Researcher: This site mixes aromatic and aliphatic side chains with charged ones, across strands and loops. How does a binder cover the greasy parts without burying an unpartnered charge? The target is a PLAT domain-containing protein from Tenacibaculum.

Its sequence: MKEYLIWILLFTTATSSAQEKVFLNSGKTFKIEKKYYVNEIILNSDSTFIQRYYEFREKNGIESYKNSVPEIESNGTYSKSGKYYLFDQKSPNDFVNDYFKLTENKLIYLYCREGKWRKGARFKLKSE

The starting nanobody, numbered sequentially like the target: QVQLQESGGGLVQPGGSLRLSCAASGSISSFNTMGWYRQAPGKQRELVAAILTETNPDYADSVKGRFTISRDNAKNTVYLQMNSLKPEDTAVYYCTADYPLYEVIYWGQGTQVTVSS

Co-folded model of the target and the binder:
Amino acid sequence: MKEYLIWILLFTTATSSAQEKVFLNSGKTFKIEKKYYVNEIILNSDSTFIQRYYEFREKNGIESYKNSVPEIESNGTYSKSGKYYLFDQKSPNDFVNDYFKLTENKLIYLYCREGKWRKGARFKLKSE
Amino acid sequence: QVQLQESGGGLVQPGGSLRLSCAASGSISSFNTMGWYRQAPGKQRELVAAILTETNPDYADSVKGRFTISRDNAKNTVYLQMNSLKPEDTAVYYCTADYPLYEVIYWGQGTQVTVSS
């Protein structure tokens, strides 16, 4: 009677603090009508990611983007490759994998042009 | 790097049709918008049509109902079917690939479309 005391006691949600990091990039498009966009990247502690792209006719859509359906969604895993990171997207096509640099509060896309690495879109870590 | 190769321009009479093609090659990322701009002599370059993936076309008002943009993502090729052509459509047509995650737009060298009797 005393030994069923508690196998349950440390079901602590020790995973509570850093389950995911959300990075955002937003701005205006170059489409015929000016539109606004949000690019969202979610990095999970299990080395998975989700990328979502949203477009809006009005700027206020940026603030409330989570209420909308994304135009594009992709997912996969990410891993460290030297001092950079690599997205490994689950895709039926043979596209090149995207590289990125990760700091404490920024995610920066990288691409190669004319034999040189260059910085692309910058994403800011979303404050809680 | 991405290179764009256009084809299909030419001389056509009013009311005629042309089909432009543009193939993208090089280090191709999966997320991009392909499209067509045009520039007539003495005018600013204008966006004619663009397509995100294969399902999200967008058109300038001046070409709606006459032009159709389509895309083959497996070949990274975009097409512009131009019907009911008018003299006002005379321009150099440029293919574009917009890579917003790289903050870069690649441009083709252009192909001449001339609509004249």
């Amino acid at each position: 009677m005393k030994e069923y005391l508690i196998w349950i006691l440390l079901f602590t949600t020790a995973t509570s603090s850093a389950q995911e990091k959300v990075f955002l990039n937003s701005g205006k498009t170059f489409k015929i009508e000016k539109k606004y966009y949000v690019n969202e990247i979610i990095l999970n502690s299990d080395s998975t990611f989700i990328q979502r792209y949203y477009e809006f006719r009005e700027k206020n859509g940026i603030e409330s983007y989570k209420n909308s359906v994304p135009e594009i969604e992709s997912n996969g895993t990410y891993s460290k490759s030297g001092k950079y990171y690599l997205f490994d997207q689950k895709s039926p096509n043979d596209f090149v994998n995207d590289y990125f640099k990760l700091t404490e509060n920024k995610l920066i896309y990288l691409y190669c042009r004319e034999g040189k690495w260059r910085k692309g879109a910058r994403f800011k870590l979303k404050s809680e | 790097q991405v290179q764009l190769q256009e084809s299909g321009g030419g001389l056509v009479q009013p009311g005629g049709s042309l089909r432009l093609s543009c193939a993208a090659s090089g280090s191709i990322s999966s997320f991009n918008t392909m499209g067509w701009y045009r520039q007539a002599p003495g005018k600013q370059r204008e966006l004619v049509a663009a397509i995100l993936t294969e399902t999200n076309p967008d058109y300038a008002d001046s070409v709606k109902g006459r032009f159709t943009i389509s895309r083959d993502n497996a070949k990274n090729t975009v097409y512009l079917q131009m019907n009911s052509l008018k003299p006002e459509d005379t321009a150099v047509y440029y293919c574009t690939a917009d890579y917003p995650l790289y903050e870069v737009i690649y441009w083709g060298q252009g192909t001449q479309v001339t609509v004249s009797s």

Modeller: Every structure and outcome here is computed and would need experimental confirmation. Initially, the binder's CDR1 lies against target Phe95, Tyr53 and Ile72, CDR2 also meets Ile72, and CDR3 covers target Tyr109, Tyr111 and Phe123. Each variant is compared with its parent, the best design so far.

Researcher: Is Y102T an upgrade?

Modeller: No, a predicted downgrade. In CDR3, Tyr102 hydrogen-bonds to target Asp98 and rests on target Tyr111. Threonine keeps the ring contact but loses the bond, probably for lack of reach.

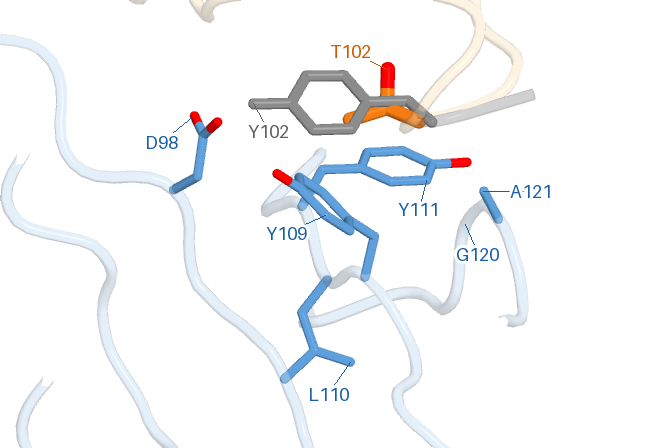
Y102T near target Asp98 and Tyr111, with the old side chain gray, the new one orange and target residues blue. Only one of the repeated predictions is pictured each time, with dashes for its possible hydrogen bonds; only those that persist from model to model count as bonds in the text.

Researcher: Would I28V+S30G+F31G be preferred over the parent?

Modeller: No, the parent is predicted to bind better. These smaller CDR1 residues only graze the target. Position 28 loses its backbone bond to target Val96, position 30 its hydrogen bond to Gln89, and position 31 its packing against Tyr53 and Ile72. Their shares of the cost cannot be separated.

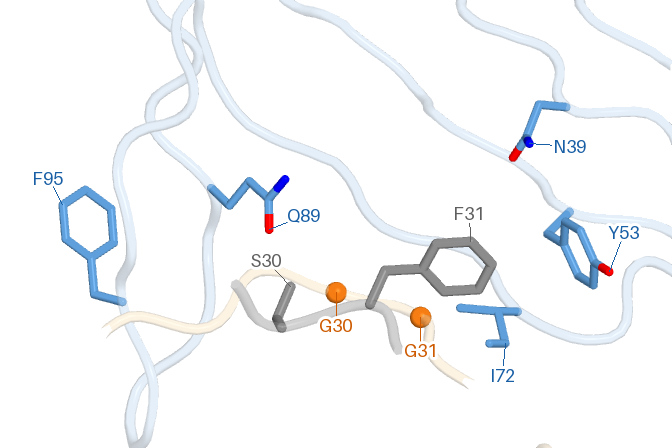
S30G+F31G near target Tyr53, Ile72, Gln89 and Phe95.

Researcher: How does predicted affinity change with Y102R?

Modeller: It rises sharply, and this variant becomes the parent. The hydrogen bond to target Asp98 becomes a salt bridge, while packing against Tyr111 remains. Arginine likely suits both neighbours, being positively charged, long and flat at its tip.

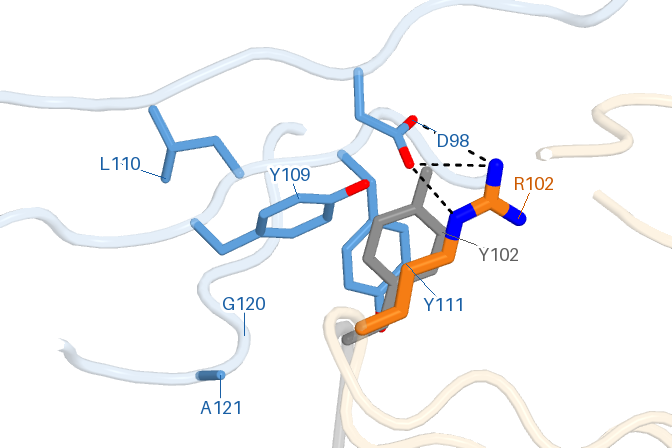
Y102R near target Asp98 and Tyr111.

Researcher: Characterise the outcome of S30G alone.

Modeller: Predicted binding is essentially unchanged, so the parent stays. Glycine gives up the hydrogen bond to target Gln89 and most contact with Phe95, suggesting that this serine contributes little overall.

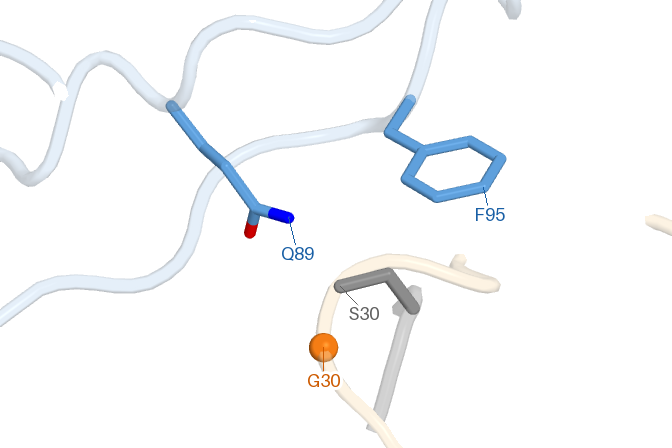
S30G near target Gln89 and Phe95.

Researcher: Is P100I an upgrade?

Modeller: Yes, a predicted upgrade, and it is carried forward. In CDR3, Pro100 only brushes target Ala121, whereas isoleucine packs against target Tyr53, plausibly covering more nonpolar surface. CDR1 also adjusts: Ile28 gains a backbone bond to target Phe95, and Ser30 trades target Gln89 for Asp94.

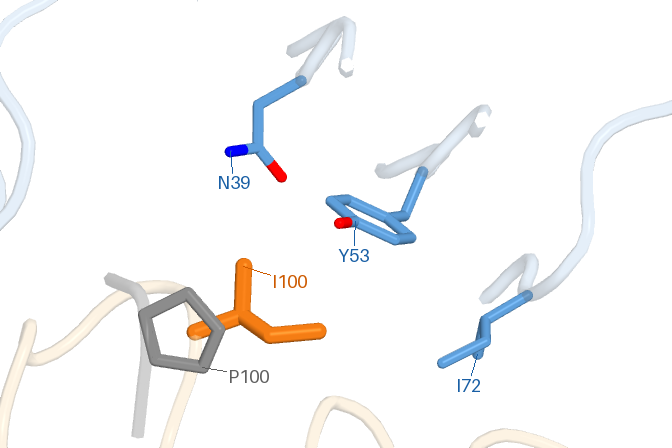
P100I near target Asn39, Tyr53 and Ile72.

Researcher: Would F31P+N32Y+R102Y be preferred over the parent?

Modeller: No, the predictions favor the parent. Tyr32 newly engages target Gln51, Tyr53 and Ile72, but proline abandons Phe31's broad contact there. Position 102 also reverts from a salt bridge to a hydrogen bond with target Asp98, a likely cost given the earlier result.

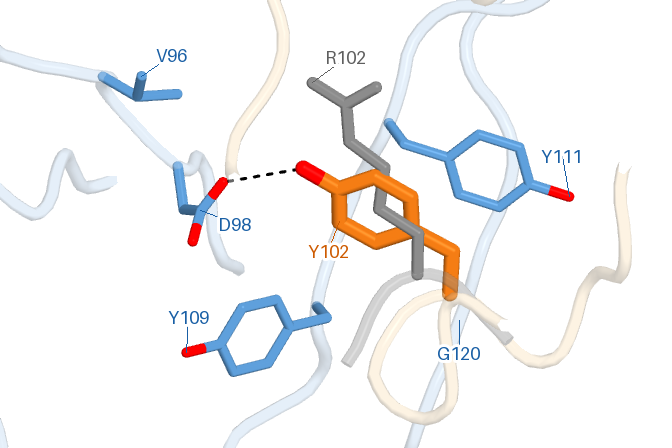
R102Y near target Asp98, Tyr109 and Tyr111.

Researcher: What does M34L do to predicted affinity?

Modeller: It falls. Neither side chain at this CDR1 position steadily touches the target, yet the binder's bonds to target Phe95 and Asp94 disappear. Direct contacts do not explain this; methionine may support the loop from within.

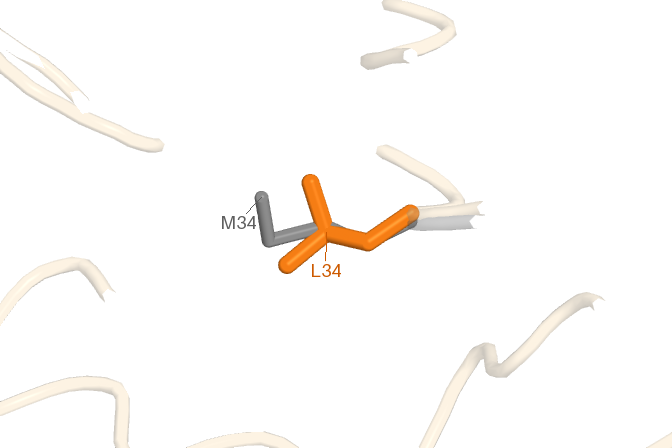
M34L, with no target residue close enough to be drawn.

Researcher: Characterise the outcome of I100V.

Modeller: Impaired binding is predicted. Valine, one carbon shorter, meets target Tyr37 instead of Tyr53, and CDR1 loses its bonds to target Phe95 and Asp94. Isoleucine's extra reach appears to matter.

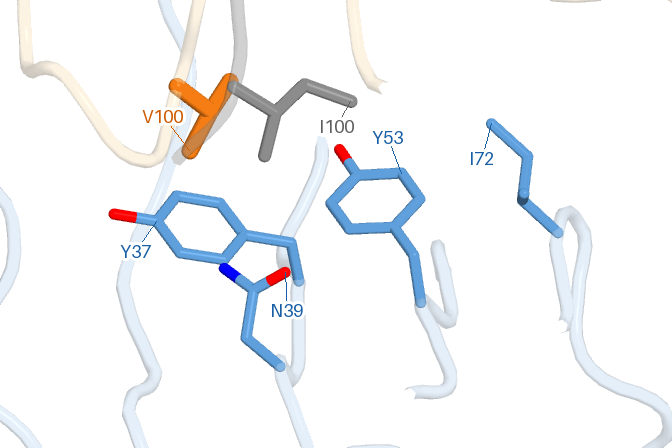
I100V near target Tyr37 and Tyr53.

Researcher: Is L101Q an upgrade?

Modeller: No, a large predicted downgrade. In CDR3, Leu101 nestles against target Asn39, Tyr109 and Phe123, and its backbone bonds to Ala121. With glutamine the pose shifts, replacing these contacts with one to target Tyr53. A polar amide probably suits that largely aromatic patch poorly.

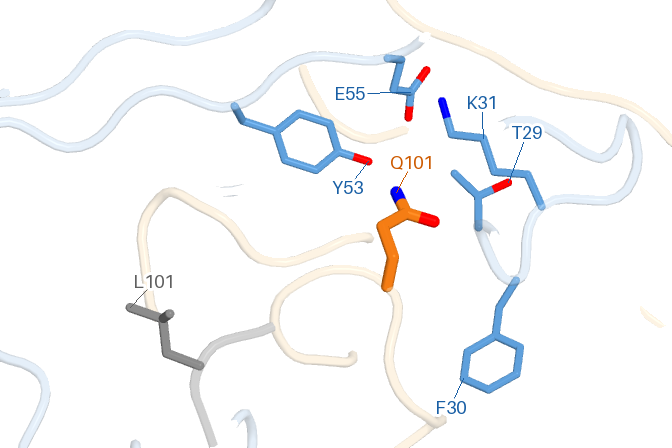
L101Q near target Tyr53 and Glu55, with the old binder laid onto the new pose.

Researcher: Would R102H be preferred over the parent?

Modeller: No, the parent is predicted to bind far better. Histidine contacts target Tyr109 and Tyr111 and adds a backbone hydrogen bond, but loses the salt bridge to Asp98. Shorter and mostly neutral, it apparently cannot replace that pairing.

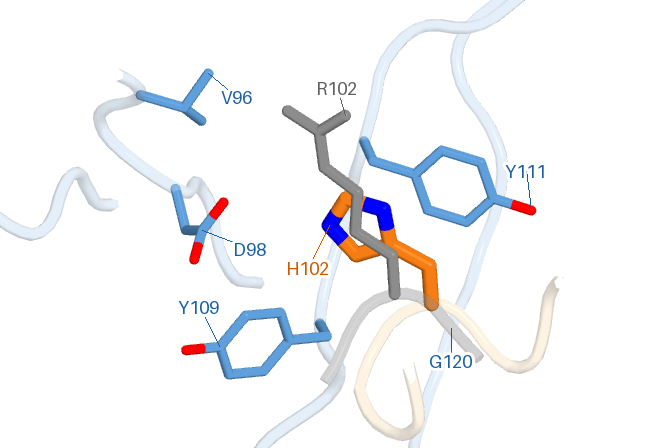
R102H near target Asp98, Tyr109 and Tyr111.

Researcher: How does predicted affinity change with N32A+I100V+L101V?

Modeller: It falls. Val101 keeps target Tyr109, Phe123 and the Ala121 bond, losing Asn39, while Ala32 gives up only a faint contact. Val100 again trades target Tyr53 for Tyr37, and binder Ile28 loses its backbone bonds. Since I100V is unfavorable alone, the other substitutions are hard to judge.

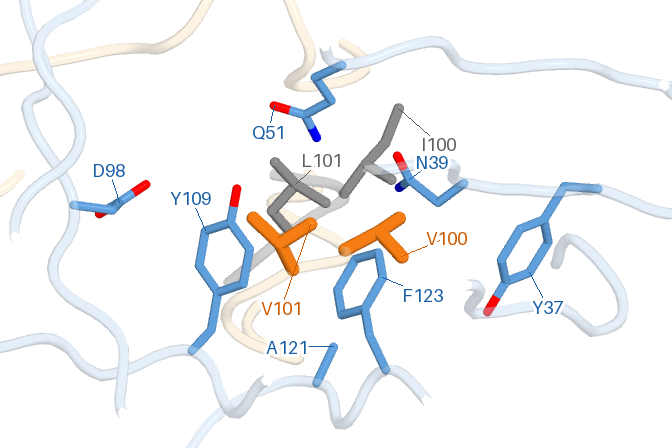
I100V+L101V near target Tyr37, Tyr109 and Phe123.

Researcher: Characterise the outcome of L101A.

Modeller: Severely impaired binding is predicted. The pose shifts, and alanine leaves the target's Tyr109 and Phe123 for its Thr29 and Phe30. Taken with the glutamine and valine variants, this suggests that holding the pose takes nonpolar bulk here.

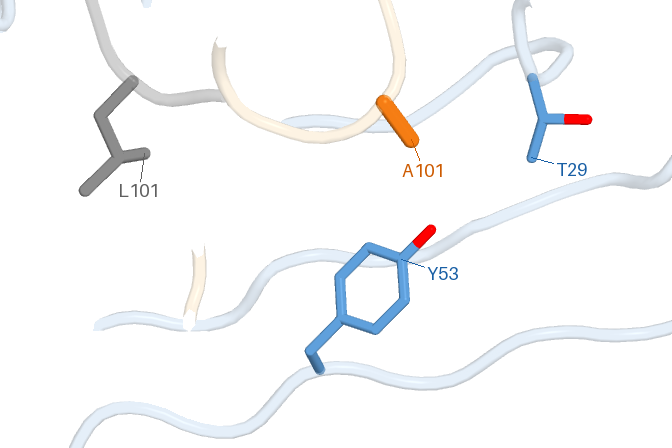
L101A near target Thr29 and Tyr53, with the old binder laid onto the new pose.

Researcher: Is T53K an upgrade?

Modeller: No, a predicted downgrade. In CDR2, Thr53 lies against target Glu71. Lysine contacts target Ile72 instead, forming no salt bridge, and binder Ile28 loses its bond to target Val96. A nearby acid does not guarantee a charge pair.

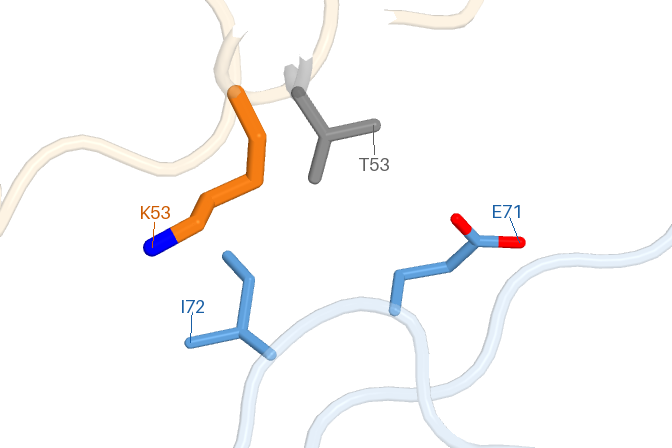
T53K near target Glu71 and Ile72.

Researcher: Would S30G+N32V+Y99F be preferred over the parent?

Modeller: Yes, it is predicted to bind better and becomes the parent. Gly30 drops serine's bonds to target Asp94, and neither Val32 nor Phe99 steadily touches the target. Binder Ser29 takes over from Ile28, bonding to the target's Val96 backbone and packing against Asp94 and Phe95. The loop may sit better, but no single substitution can be credited.

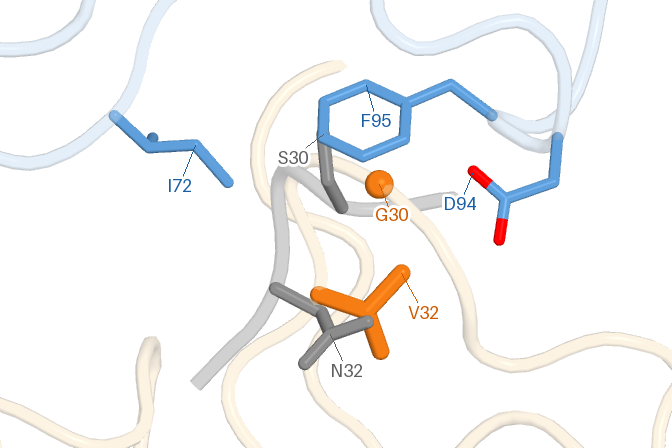
S30G+N32V near target Ile72, Asp94 and Phe95.

Researcher: What does E103K do to predicted affinity?

Modeller: It holds roughly steady, so Glu103 stays. Both CDR3 side chains lie against target Gly120 and Ala121. Lysine adds a hydrogen bond to target Tyr37, while binder Thr33 loses one to target Lys31. The sign of the charge seems to matter little here.

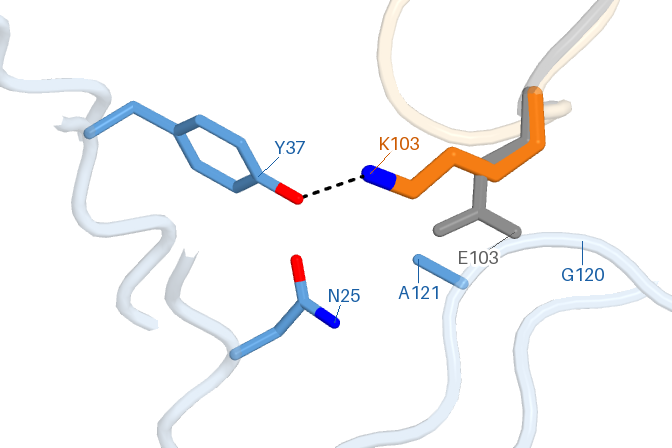
E103K near target Tyr37, Gly120 and Ala121.

Researcher: Characterise the outcome of G30I+L52I+Y106K.

Modeller: Severely impaired binding is predicted. Ile30 gains packing against target Ile72, Ser74 and Phe95, but binder Ser29 loses its hold on the target loop. In CDR2, Ile52 trades target Tyr53 for Glu71, and Lys106 loses a faint contact with target Tyr111. Crowding in CDR1 is one possible cause.

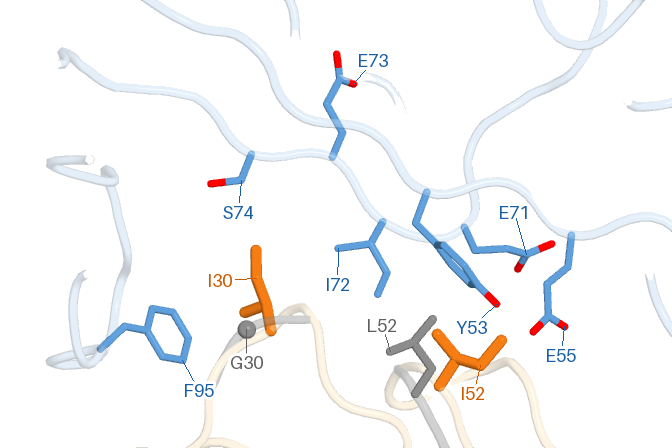
G30I+L52I near target Tyr53, Glu71, Ile72 and Phe95.

Researcher: Is R102E an upgrade?

Modeller: No, a large predicted downgrade. Glutamate keeps target Tyr111 and finds a salt bridge with Arg113, but the pairing with Asp98 is gone and CDR1 loses contacts. Repulsion from that aspartate probably outweighs the new bridge.

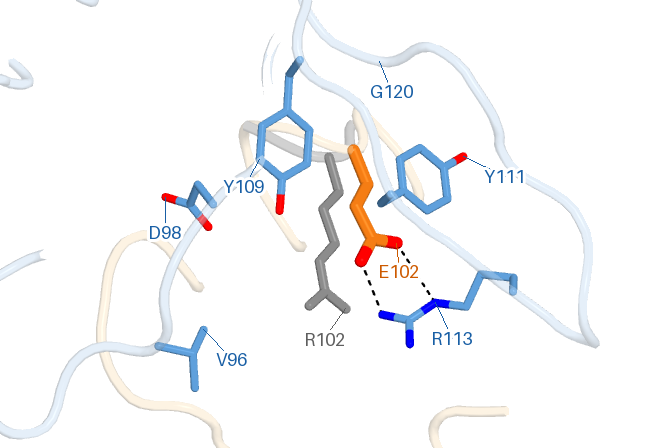
R102E near target Asp98, Tyr111 and Arg113.

Researcher: Would G30R be preferred over the parent?

Modeller: No, the parent is predicted to bind better. Where glycine makes little contact, arginine forms a salt bridge with target Asp94 and bonds to the Glu73 backbone. However, binder Ser29 loses target Phe95 and Val96, as in the Ile30 variant. Bulk here seems to displace its neighbour.

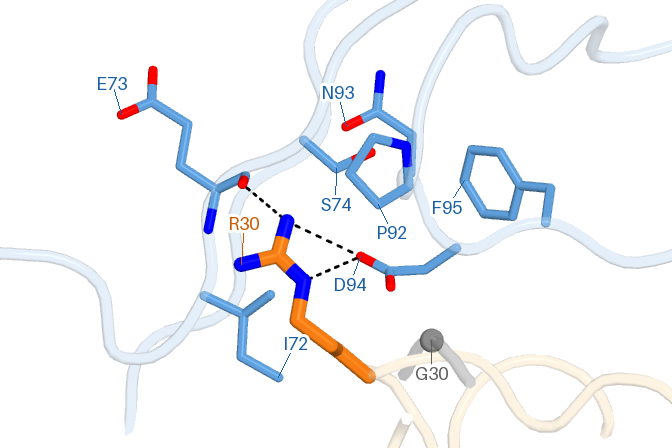
G30R near target Glu73, Asp94 and Phe95.

Researcher: Which design is best overall, and what does this target want?

Modeller: The best carries S30G+N32V+Y99F+P100I+Y102R. It is predicted to bind far better than the start, with a confidently modelled interface.

Its sequence: QVQLQESGGGLVQPGGSLRLSCAASGSISGFVTMGWYRQAPGKQRELVAAILTETNPDYADSVKGRFTISRDNAKNTVYLQMNSLKPEDTAVYYCTADFILREVIYWGQGTQVTVSS

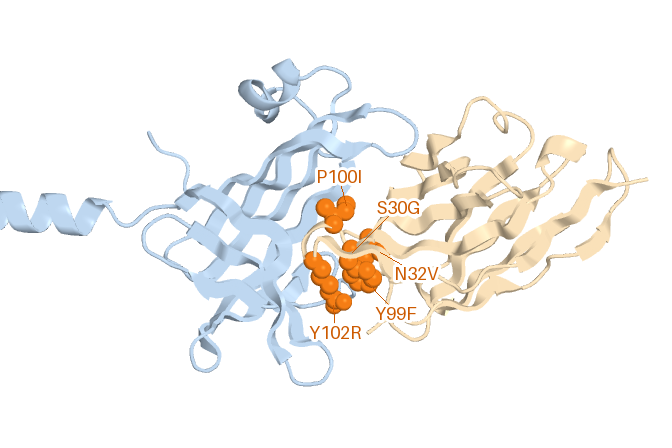
The final complex, with the target pale blue, the binder pale orange and side chains that differ from the start as orange spheres.

Modeller: The predictions favor three neighbouring CDR3 anchors: isoleucine at 100 reaching target Tyr53, leucine at 101 against target Tyr109 and Phe123, and arginine at 102 pairing with target Asp98 beside Tyr111. Position 103 accepts either glutamate or lysine.

In CDR1, they favor a small residue at 30, methionine at 34 and a backbone bond to target Val96. Binder Phe31 and Leu52 cover target Tyr53 and Ile72 and look worth keeping, although neither is changed alone.

They disfavor shortening position 100, a tiny or polar residue at 101, losing the positive charge at 102, lysine at binder position 53 and bulk at 30, even when that bulk makes new contacts.